# Fitting an antibody to a Vibrio DUF2787 protein

How does a binder cover aromatic rings when charged side chains lie among them? This site on a DUF2787 domain-containing protein from Vibrio mixes both. Burying a ring is usually favorable, but burying a charge costs energy unless a polar partner replaces the lost water.

Target sequence: MNTIASNYDHAVCLPQAFIESLEAVLNNAASLPEMVKLSMNFRHTPYYQHRLGPHPVEVRLERQDKQWRVVFIASFAYLDGTHRSVAPELYFNFKRDWFYQPDI

Starting antibody Fv: VH: QITLKESGPTLVKPTQTLTLTCTVSGFSLTDFDVNWIRQPPGKALEWLGVIGEYDDIDYNAAFMSRLTITKDNSKNQVVLTMNNMDPVDTATYYCARTGSGIHSNNFAYWGQGTLVTVSS VL: DIQMTQSPSSLSASVGDRVTITCKASQDIIYFVAWYQQKPGKAPKLLIYDGDFRETGVPDRFSGSGYGTDFTFTISSLQPEDIATYFCQQYLIYPLTFGQGTKLEIK

Folding the sequences together gives this model.
Amino acid sequence: MNTIASNYDHAVCLPQAFIESLEAVLNNAASLPEMVKLSMNFRHTPYYQHRLGPHPVEVRLERQDKQWRVVFIASFAYLDGTHRSVAPELYFNFKRDWFYQPDI
Amino acid sequence: QITLKESGPTLVKPTQTLTLTCTVSGFSLTDFDVNWIRQPPGKALEWLGVIGEYDDIDYNAAFMSRLTITKDNSKNQVVLTMNNMDPVDTATYYCARTGSGIHSNNFAYWGQGTLVTVSS
Amino acid sequence: DIQMTQSPSSLSASVGDRVTITCKASQDIIYFVAWYQQKPGKAPKLLIYDGDFRETGVPDRFSGSGYGTDFTFTISSLQPEDIATYFCQQYLIYPLTFGQGTKLEIK
Repeated sequence: MNTIASNYDHAVCLPQAFIESLEAVLNNAASLPEMVKLSMNFRHTPYYQHRLGPHPVEVRLERQDKQWRVVFIASFAYLDGTHRSVAPELYFNFKRDWFYQPDI
Repeated sequence: QITLKESGPTLVKPTQTLTLTCTVSGFSLTDFDVNWIRQPPGKALEWLGVIGEYDDIDYNAAFMSRLTITKDNSKNQVVLTMNNMDPVDTATYYCARTGSGIHSNNFAYWGQGTLVTVSS
Repeated sequence: DIQMTQSPSSLSASVGDRVTITCKASQDIIYFVAWYQQKPGKAPKLLIYDGDFRETGVPDRFSGSGYGTDFTFTISSLQPEDIATYFCQQYLIYPLTFGQGTKLEIK
């Protein structure tokens, strides 16, 4: 049974419902015992086709001993009219205590 | 299985227009982006531009005034046109397909490349 | 534009050595870095993407690490067939940009 840490530096606590959702995905996937790095990609096809609905999200996880920790959560969007691919919209790194938002 | 192959002239005179064709196999141009990248002899790779599954395009601003990328999904072909060639444009030209992932502008599949020499 | 700066520009090592190549981005690129191997006269081959994920079929001796602006590519035990030029690429924003390369030789 894989668990994901909910408490992080600076008294940051990820919502339990969010952690439980990630744990469900992690435990449903066929994880090997030696796996220590994982990216979960959450995509909604109509967003790419029509710019409608939820933006894509990536959650990067690392395992330390027997517990997984969130390294970062990133959302992506079509941020301006000049580029055809999604770019990082918001980015939260819990390992580096860092926030990224592109200038545009 | 998945292949890309560049074809076109290998010698071009200064001021002429270069036209290169990338023929793809093993995937559909309606599902994946194809990029053009070049490498001058002994130098770093330079990204030229991309054409996506809905014919949406992005060009490197350094080349956009003389660069056109088009495609024909039914022929599995992507075409690069570059006007006003100069000896500094001598390079190996590659077409490449992206890998997997949300923000996947890395290149898992490359053509063999074609050397284009620009000289009198 | 994001500049990618590699070091060293060339490297000599013995079979079995641990080889390390670094790449520095001129601004934060999060994890959007790939590493390629290029042998003379050949197209580049993708080895590592998203900072530390190995492409399918790439041997375990190849690895990547780093985050933000400073990235490291490692060959844990150099093999004779690893003679090549290695380079990084950022893909956070257009234009996509590449490092100038590191030539790796066996002494």

Every structure here, and every gain, loss or unchanged outcome, is computed rather than measured. HC and LC mark the antibody's heavy and light chains, and residues without a prefix belong to the target. Numbering runs sequentially along each chain. Each trial modifies the parent, the best design so far.

## HC isoleucine 102 to valine, HC histidine 103 to methionine

What happens when CDR-H3 gets a shorter branch and a flexible thioether?

Prediction: The pair is predicted to impair binding. HC Val102 lacks the isoleucine's packing against Asn41, Arg43 and Pro56. HC Met103 reaches Phe72, Pro88 and Tyr91 but loses the hydrogen bond to the Val86 backbone. In the shifted pose, the losses apparently outweigh the gains.

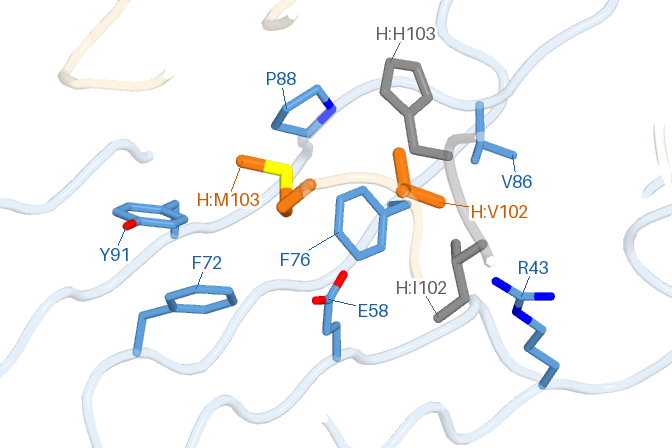
HC isoleucine 102 to valine and HC histidine 103 to methionine near Phe76 and Val86, with old side chains gray, new ones orange and target residues blue. In every panel, a dashed line is a polar contact in that particular model; the description keeps to bonds found in a majority of the models.

## LC tyrosine 31 to tryptophan, LC leucine 92 to tryptophan

What do larger side chains do in CDR-L1 and CDR-L3?

Prediction: Binding is predicted to stay about level, so the parent stands. LC Trp31 exchanges a hydrogen bond to Glu58 for one to Tyr91, and LC Trp92 adds Tyr100. The pose shifts and neighboring residues lose packing, which may cancel the gains.

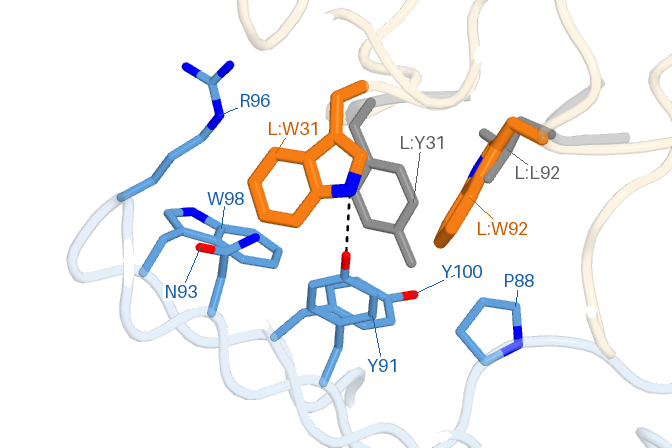
LC tyrosine 31 and LC leucine 92 to tryptophan near Tyr91 and Tyr100, with the old binder overlaid on the new pose.

## LC aspartate 50 to phenylalanine, LC phenylalanine 53 to histidine

Does it matter if CDR-L2 loses an acid?

Prediction: Little change in binding is expected, and neither swap is kept. LC Phe50 removes a like charge near Glu58 and meets Phe72 and Tyr91. However, LC His53 leaves Leu38 and Arg60 for Val71, and HC Ile102 loses packing as the pose moves, suggesting an even trade.

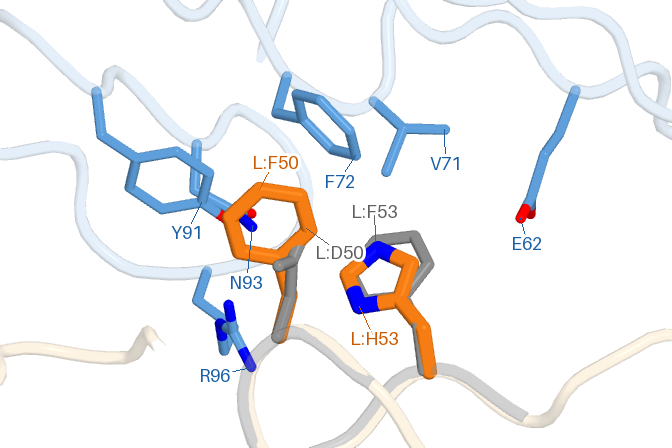
LC aspartate 50 to phenylalanine and LC phenylalanine 53 to histidine near Val71 and Phe72, with the old binder superimposed.

## HC glycine 52 to tyrosine, HC glutamate 53 to glutamine

How does CDR-H2 fare with more bulk and less charge?

Prediction: These swaps are predicted to impair binding. HC Tyr52 rests against Arg84 and Ser85, while HC position 53 still finds no lasting partner. The contacts do not explain the loss, though glycine's backbone freedom may matter.

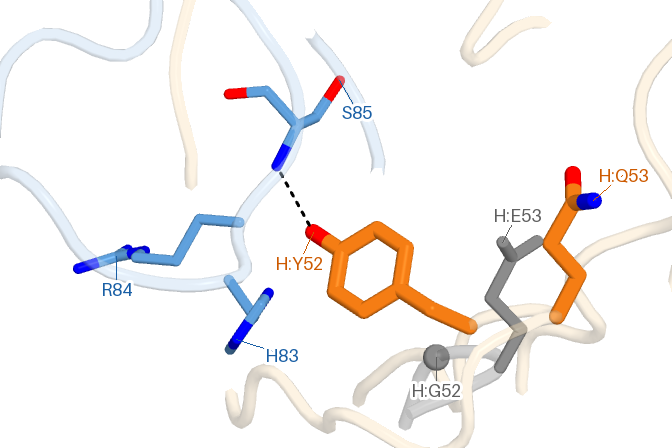
HC glycine 52 to tyrosine and HC glutamate 53 to glutamine, with Arg84 and Ser85.

## HC aspartate 56 to glutamate, HC aspartate 58 to tyrosine

What follows from replacing two short acids in CDR-H2?

Prediction: Impaired binding is predicted. HC Tyr58 still touches Arg84, but HC Glu56 loses the salt bridge to it despite keeping its charge. Geometry probably counts alongside charge. The bridge from LC Asp52 to Arg60 also disappears.

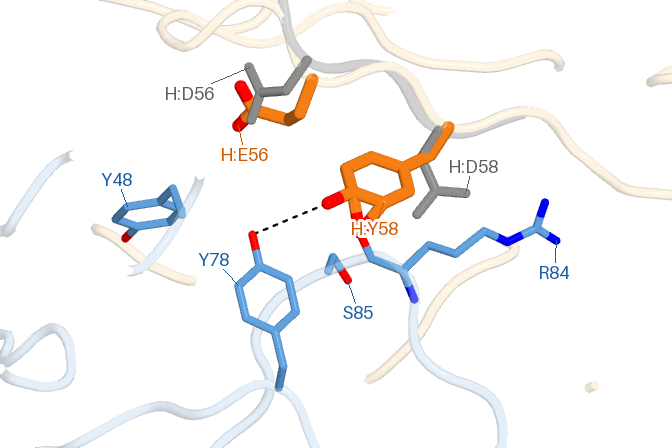
HC aspartate 56 to glutamate and HC aspartate 58 to tyrosine near Arg84, with the old binder superimposed.

## HC phenylalanine 32 to tyrosine, HC isoleucine 102 to valine

Do conservative swaps in CDR-H1 and CDR-H3 register?

Prediction: Modelled binding is essentially unchanged, and the parent stays. HC position 32 makes no stable contact either way. HC Val102 lets go of Val57 and Glu58 but holds Asn41, Arg43, Pro56 and Phe76, so valine seems tolerable in this pairing.

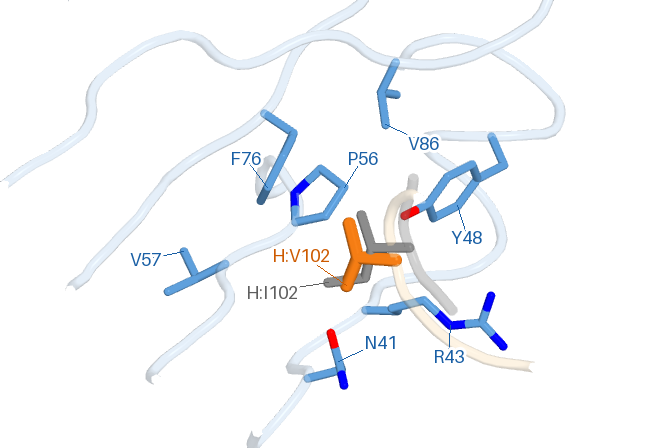
HC isoleucine 102 to valine among Asn41, Arg43, Pro56 and Phe76.

## HC aspartate 33 to phenylalanine, LC aspartate 52 to glutamate

What if a CDR-H1 acid turns aromatic while a CDR-L2 acid lengthens?

Prediction: The combination is predicted to impair binding. HC Phe33 cannot form the salt bridge to Arg84. The antibody adopts a different pose, with LC Glu52 pairing with Arg96 instead of Lys37 and Arg60. Lost charge pairing is a plausible cause.

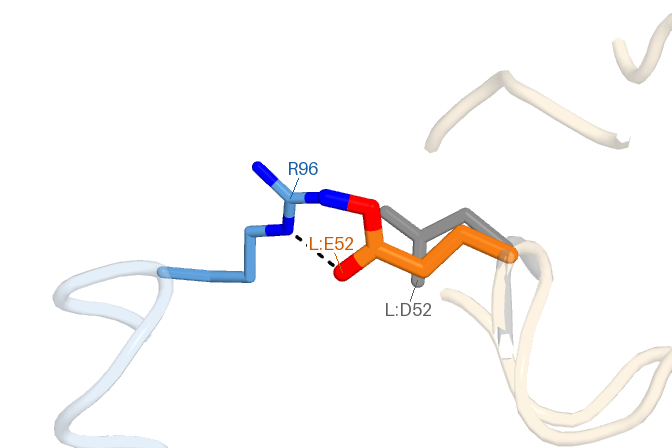
LC aspartate 52 to glutamate beside Arg96, with the old binder superimposed.

## HC histidine 103 to methionine, LC phenylalanine 32 to leucine

How do aliphatic side chains compare with rings in CDR-H3 and CDR-L1?

Prediction: They leave expected binding about the same and are not adopted. HC Met103 replaces the hydrogen bond to Val86 with packing against Val86 and Ala87, perhaps a fair exchange. LC Leu32 retains Pro88 but releases Phe76.

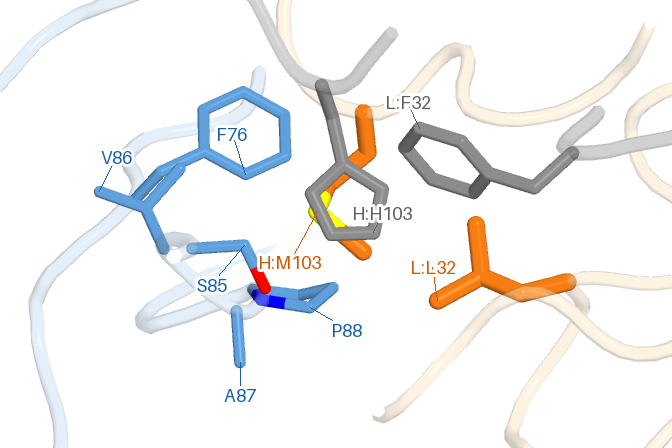
HC histidine 103 to methionine and LC phenylalanine 32 to leucine near Phe76 and Pro88.

## HC glutamate 53 to tryptophan, LC isoleucine 30 to tryptophan

What do indole rings do in CDR-H2 and CDR-L1?

Prediction: Together they are predicted to improve binding, and this design becomes the parent. Where glutamate had no lasting partner, HC Trp53 lies against Arg43, Thr45 and Tyr48. LC Trp30 keeps Pro88 and Tyr100, trades Tyr91 for Pro102, and hydrogen-bonds to Tyr100. Broad rings suit flat arginine and tyrosine surfaces, but the pose also shifts, and neither swap can take sole credit.

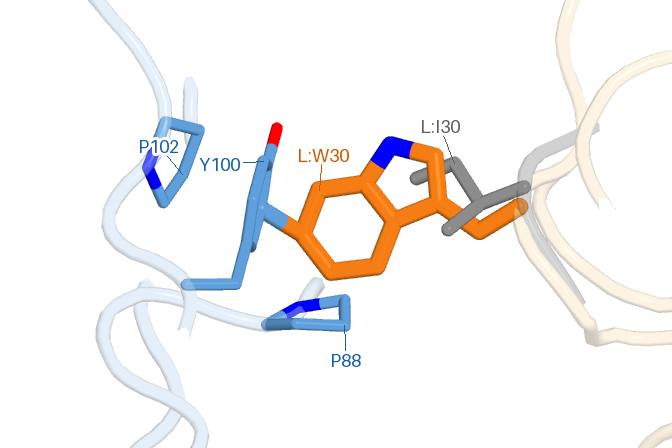
LC isoleucine 30 to tryptophan near Pro88, Tyr100 and Pro102, with the old binder superimposed.

## HC glycine 101 to asparagine, HC histidine 103 to tyrosine

How does CDR-H3 respond to an amide and a phenol?

Prediction: This pairing is predicted to impair binding. HC Asn101 hydrogen-bonds to Ser39, which glycine only grazed. HC Tyr103 packs more widely and bonds to Tyr48, but gives up the Val86 backbone bond in a shifted pose. Wider contact need not mean better fit.

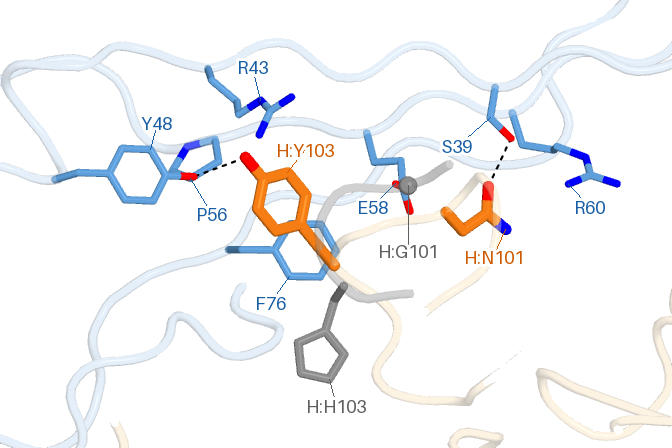
HC glycine 101 to asparagine and HC histidine 103 to tyrosine near Ser39 and Tyr48.

## HC glycine 101 to histidine, HC histidine 103 to valine

What if the loop's histidine sits two places earlier?

Prediction: The move is expected to impair binding. HC His101 hydrogen-bonds to Glu58 and Arg60, but HC Val103 keeps only Phe76. Losing the Val86 bond, along with LC Trp30's bond to Tyr100, may outweigh that gain.

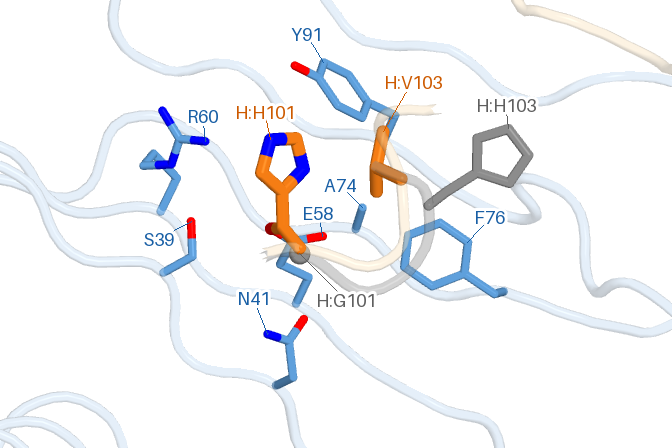
HC glycine 101 to histidine and HC histidine 103 to valine near Glu58, Arg60 and Phe76.

## HC glycine 101 to asparagine, LC arginine 54 to glutamine

What comes of placing amides in CDR-H3 and CDR-L2?

Prediction: Binding is predicted to improve, and both swaps join the parent. HC Asn101 bonds to Ser39 and nestles against Glu58 and Phe72, while LC position 54 loses its backbone bond to Lys37. The pose shifts, bringing HC Tyr54 onto Thr45 and Gln49. The same asparagine appeared in a poorer design alongside HC Tyr103, so the accompanying swap evidently matters.

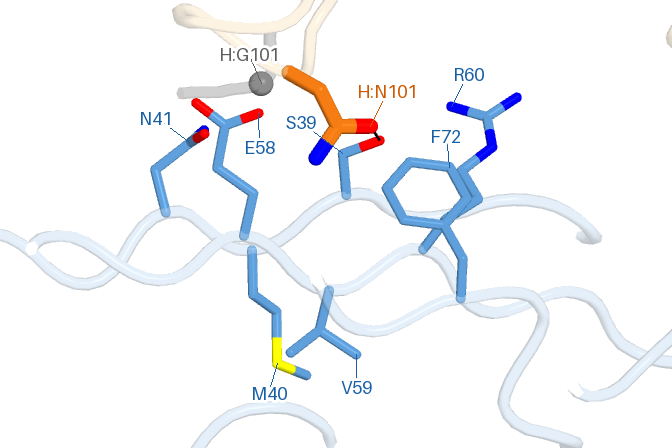
HC glycine 101 to asparagine near Ser39, Glu58 and Phe72.

## HC histidine 103 to tyrosine, LC isoleucine 93 to lysine

How does this parent take a larger CDR-H3 ring and a CDR-L3 charge?

Prediction: The swaps are predicted to impair binding severely. HC His103 now bonds to Tyr48 and, through its backbone, to Glu58. Tyrosine keeps the first bond but loses the second, and HC Ile102 loses its backbone bond to Asn41. LC position 93 has no stable contact before or after, so a disturbed CDR-H3 seems the likelier cause.

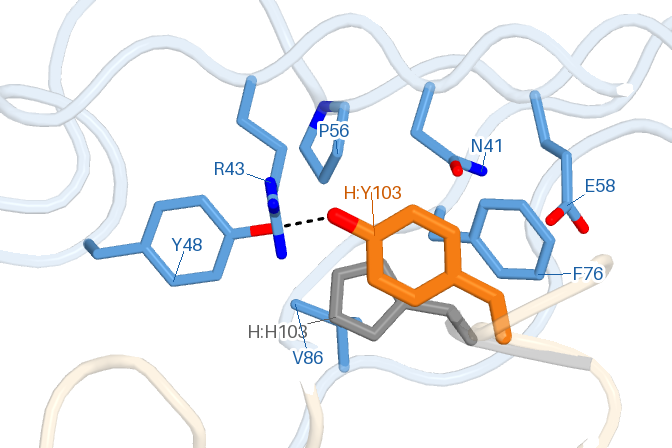
HC histidine 103 to tyrosine near Asn41, Tyr48 and Glu58.

## HC tryptophan 53 to tyrosine, HC histidine 103 to tyrosine

What happens when rings in CDR-H2 and CDR-H3 both become phenols?

Prediction: A large impairment of binding is predicted. Both tyrosines preserve most local contacts, yet HC Ile102 again loses its bond to Asn41, as do HC Ser104 to Glu58 and LC Tyr31 to Trp98. The larger ring at HC position 103 may displace its neighbors, although it is never tested alone.

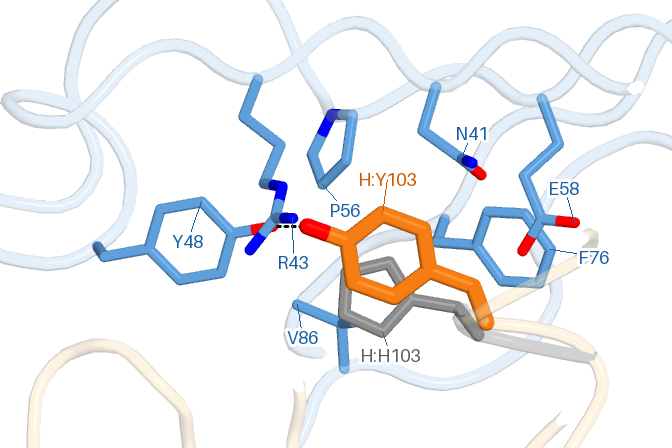
HC histidine 103 to tyrosine among Arg43, Tyr48 and Phe76.

## HC serine 100 to glutamate, LC tryptophan 30 to leucine

What about an acid in CDR-H3 and a smaller hydrophobe in CDR-L1?

Prediction: This trial is predicted to impair binding greatly. HC Glu100 keeps the backbone bond to Asn41, while LC Leu30 holds Trp98 and Tyr100 but loses Tyr91 and Phe99. Reduced aromatic coverage, the added charge, or both could be responsible.

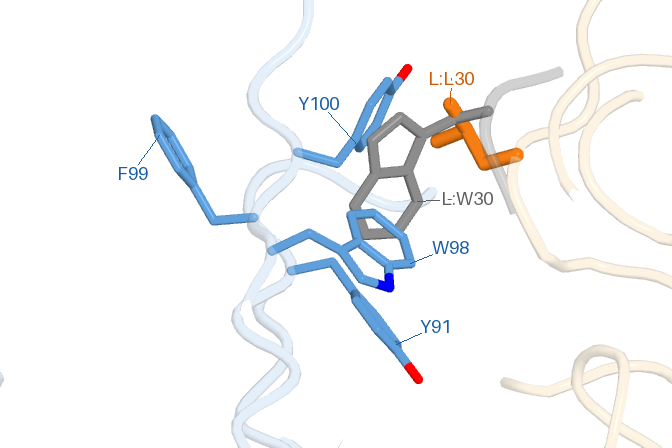
LC tryptophan 30 to leucine with Tyr91, Trp98, Phe99 and Tyr100.

## The resulting design and what the target wants

The best design carries HC glutamate 53 to tryptophan, HC glycine 101 to asparagine, LC isoleucine 30 to tryptophan and LC arginine 54 to glutamine. It is predicted to bind far better than the start, with moderate confidence in the modelled interface.

Final sequence: VH: QITLKESGPTLVKPTQTLTLTCTVSGFSLTDFDVNWIRQPPGKALEWLGVIGWYDDIDYNAAFMSRLTITKDNSKNQVVLTMNNMDPVDTATYYCARTGSNIHSNNFAYWGQGTLVTVSS VL: DIQMTQSPSSLSASVGDRVTITCKASQDIWYFVAWYQQKPGKAPKLLIYDGDFQETGVPDRFSGSGYGTDFTFTISSLQPEDIATYFCQQYLIYPLTFGQGTKLEIK

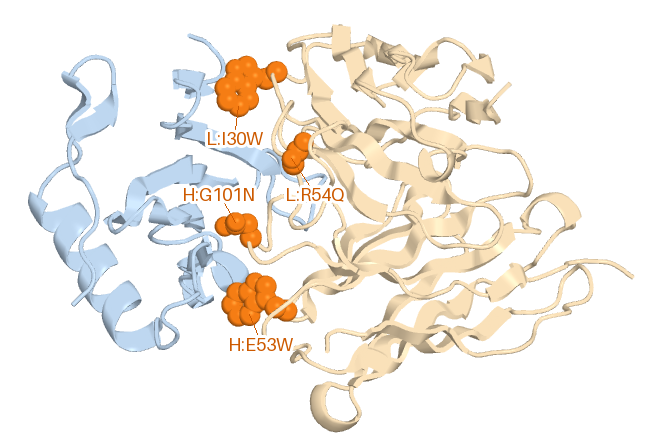
The final complex, with the target pale blue, the binder pale orange and changed side chains as orange spheres.

The predictions favor broad rings on two patches: HC Trp53 against Arg43 and Tyr48, and LC Trp30 against Tyr91, Trp98, Phe99 and Tyr100. In CDR-H3 they favor hydrogen bonding combined with compact packing, with HC Asn101 at Ser39, the HC Ile102 backbone at Asn41 and Glu58, and HC His103 against Tyr48 and Phe76. Short acids supply polar partners, with HC Asp31 meeting Arg43, HC Asp56 meeting Tyr78, HC Asp58 meeting Ser85 and LC Asp52 meeting Arg96.

The predictions disfavor designs with tyrosine at HC position 103, leucine at LC position 30, bulk at HC position 52, or replacements for the aspartates that first surround Arg84. Because every swap comes paired with another, each preference remains an inference.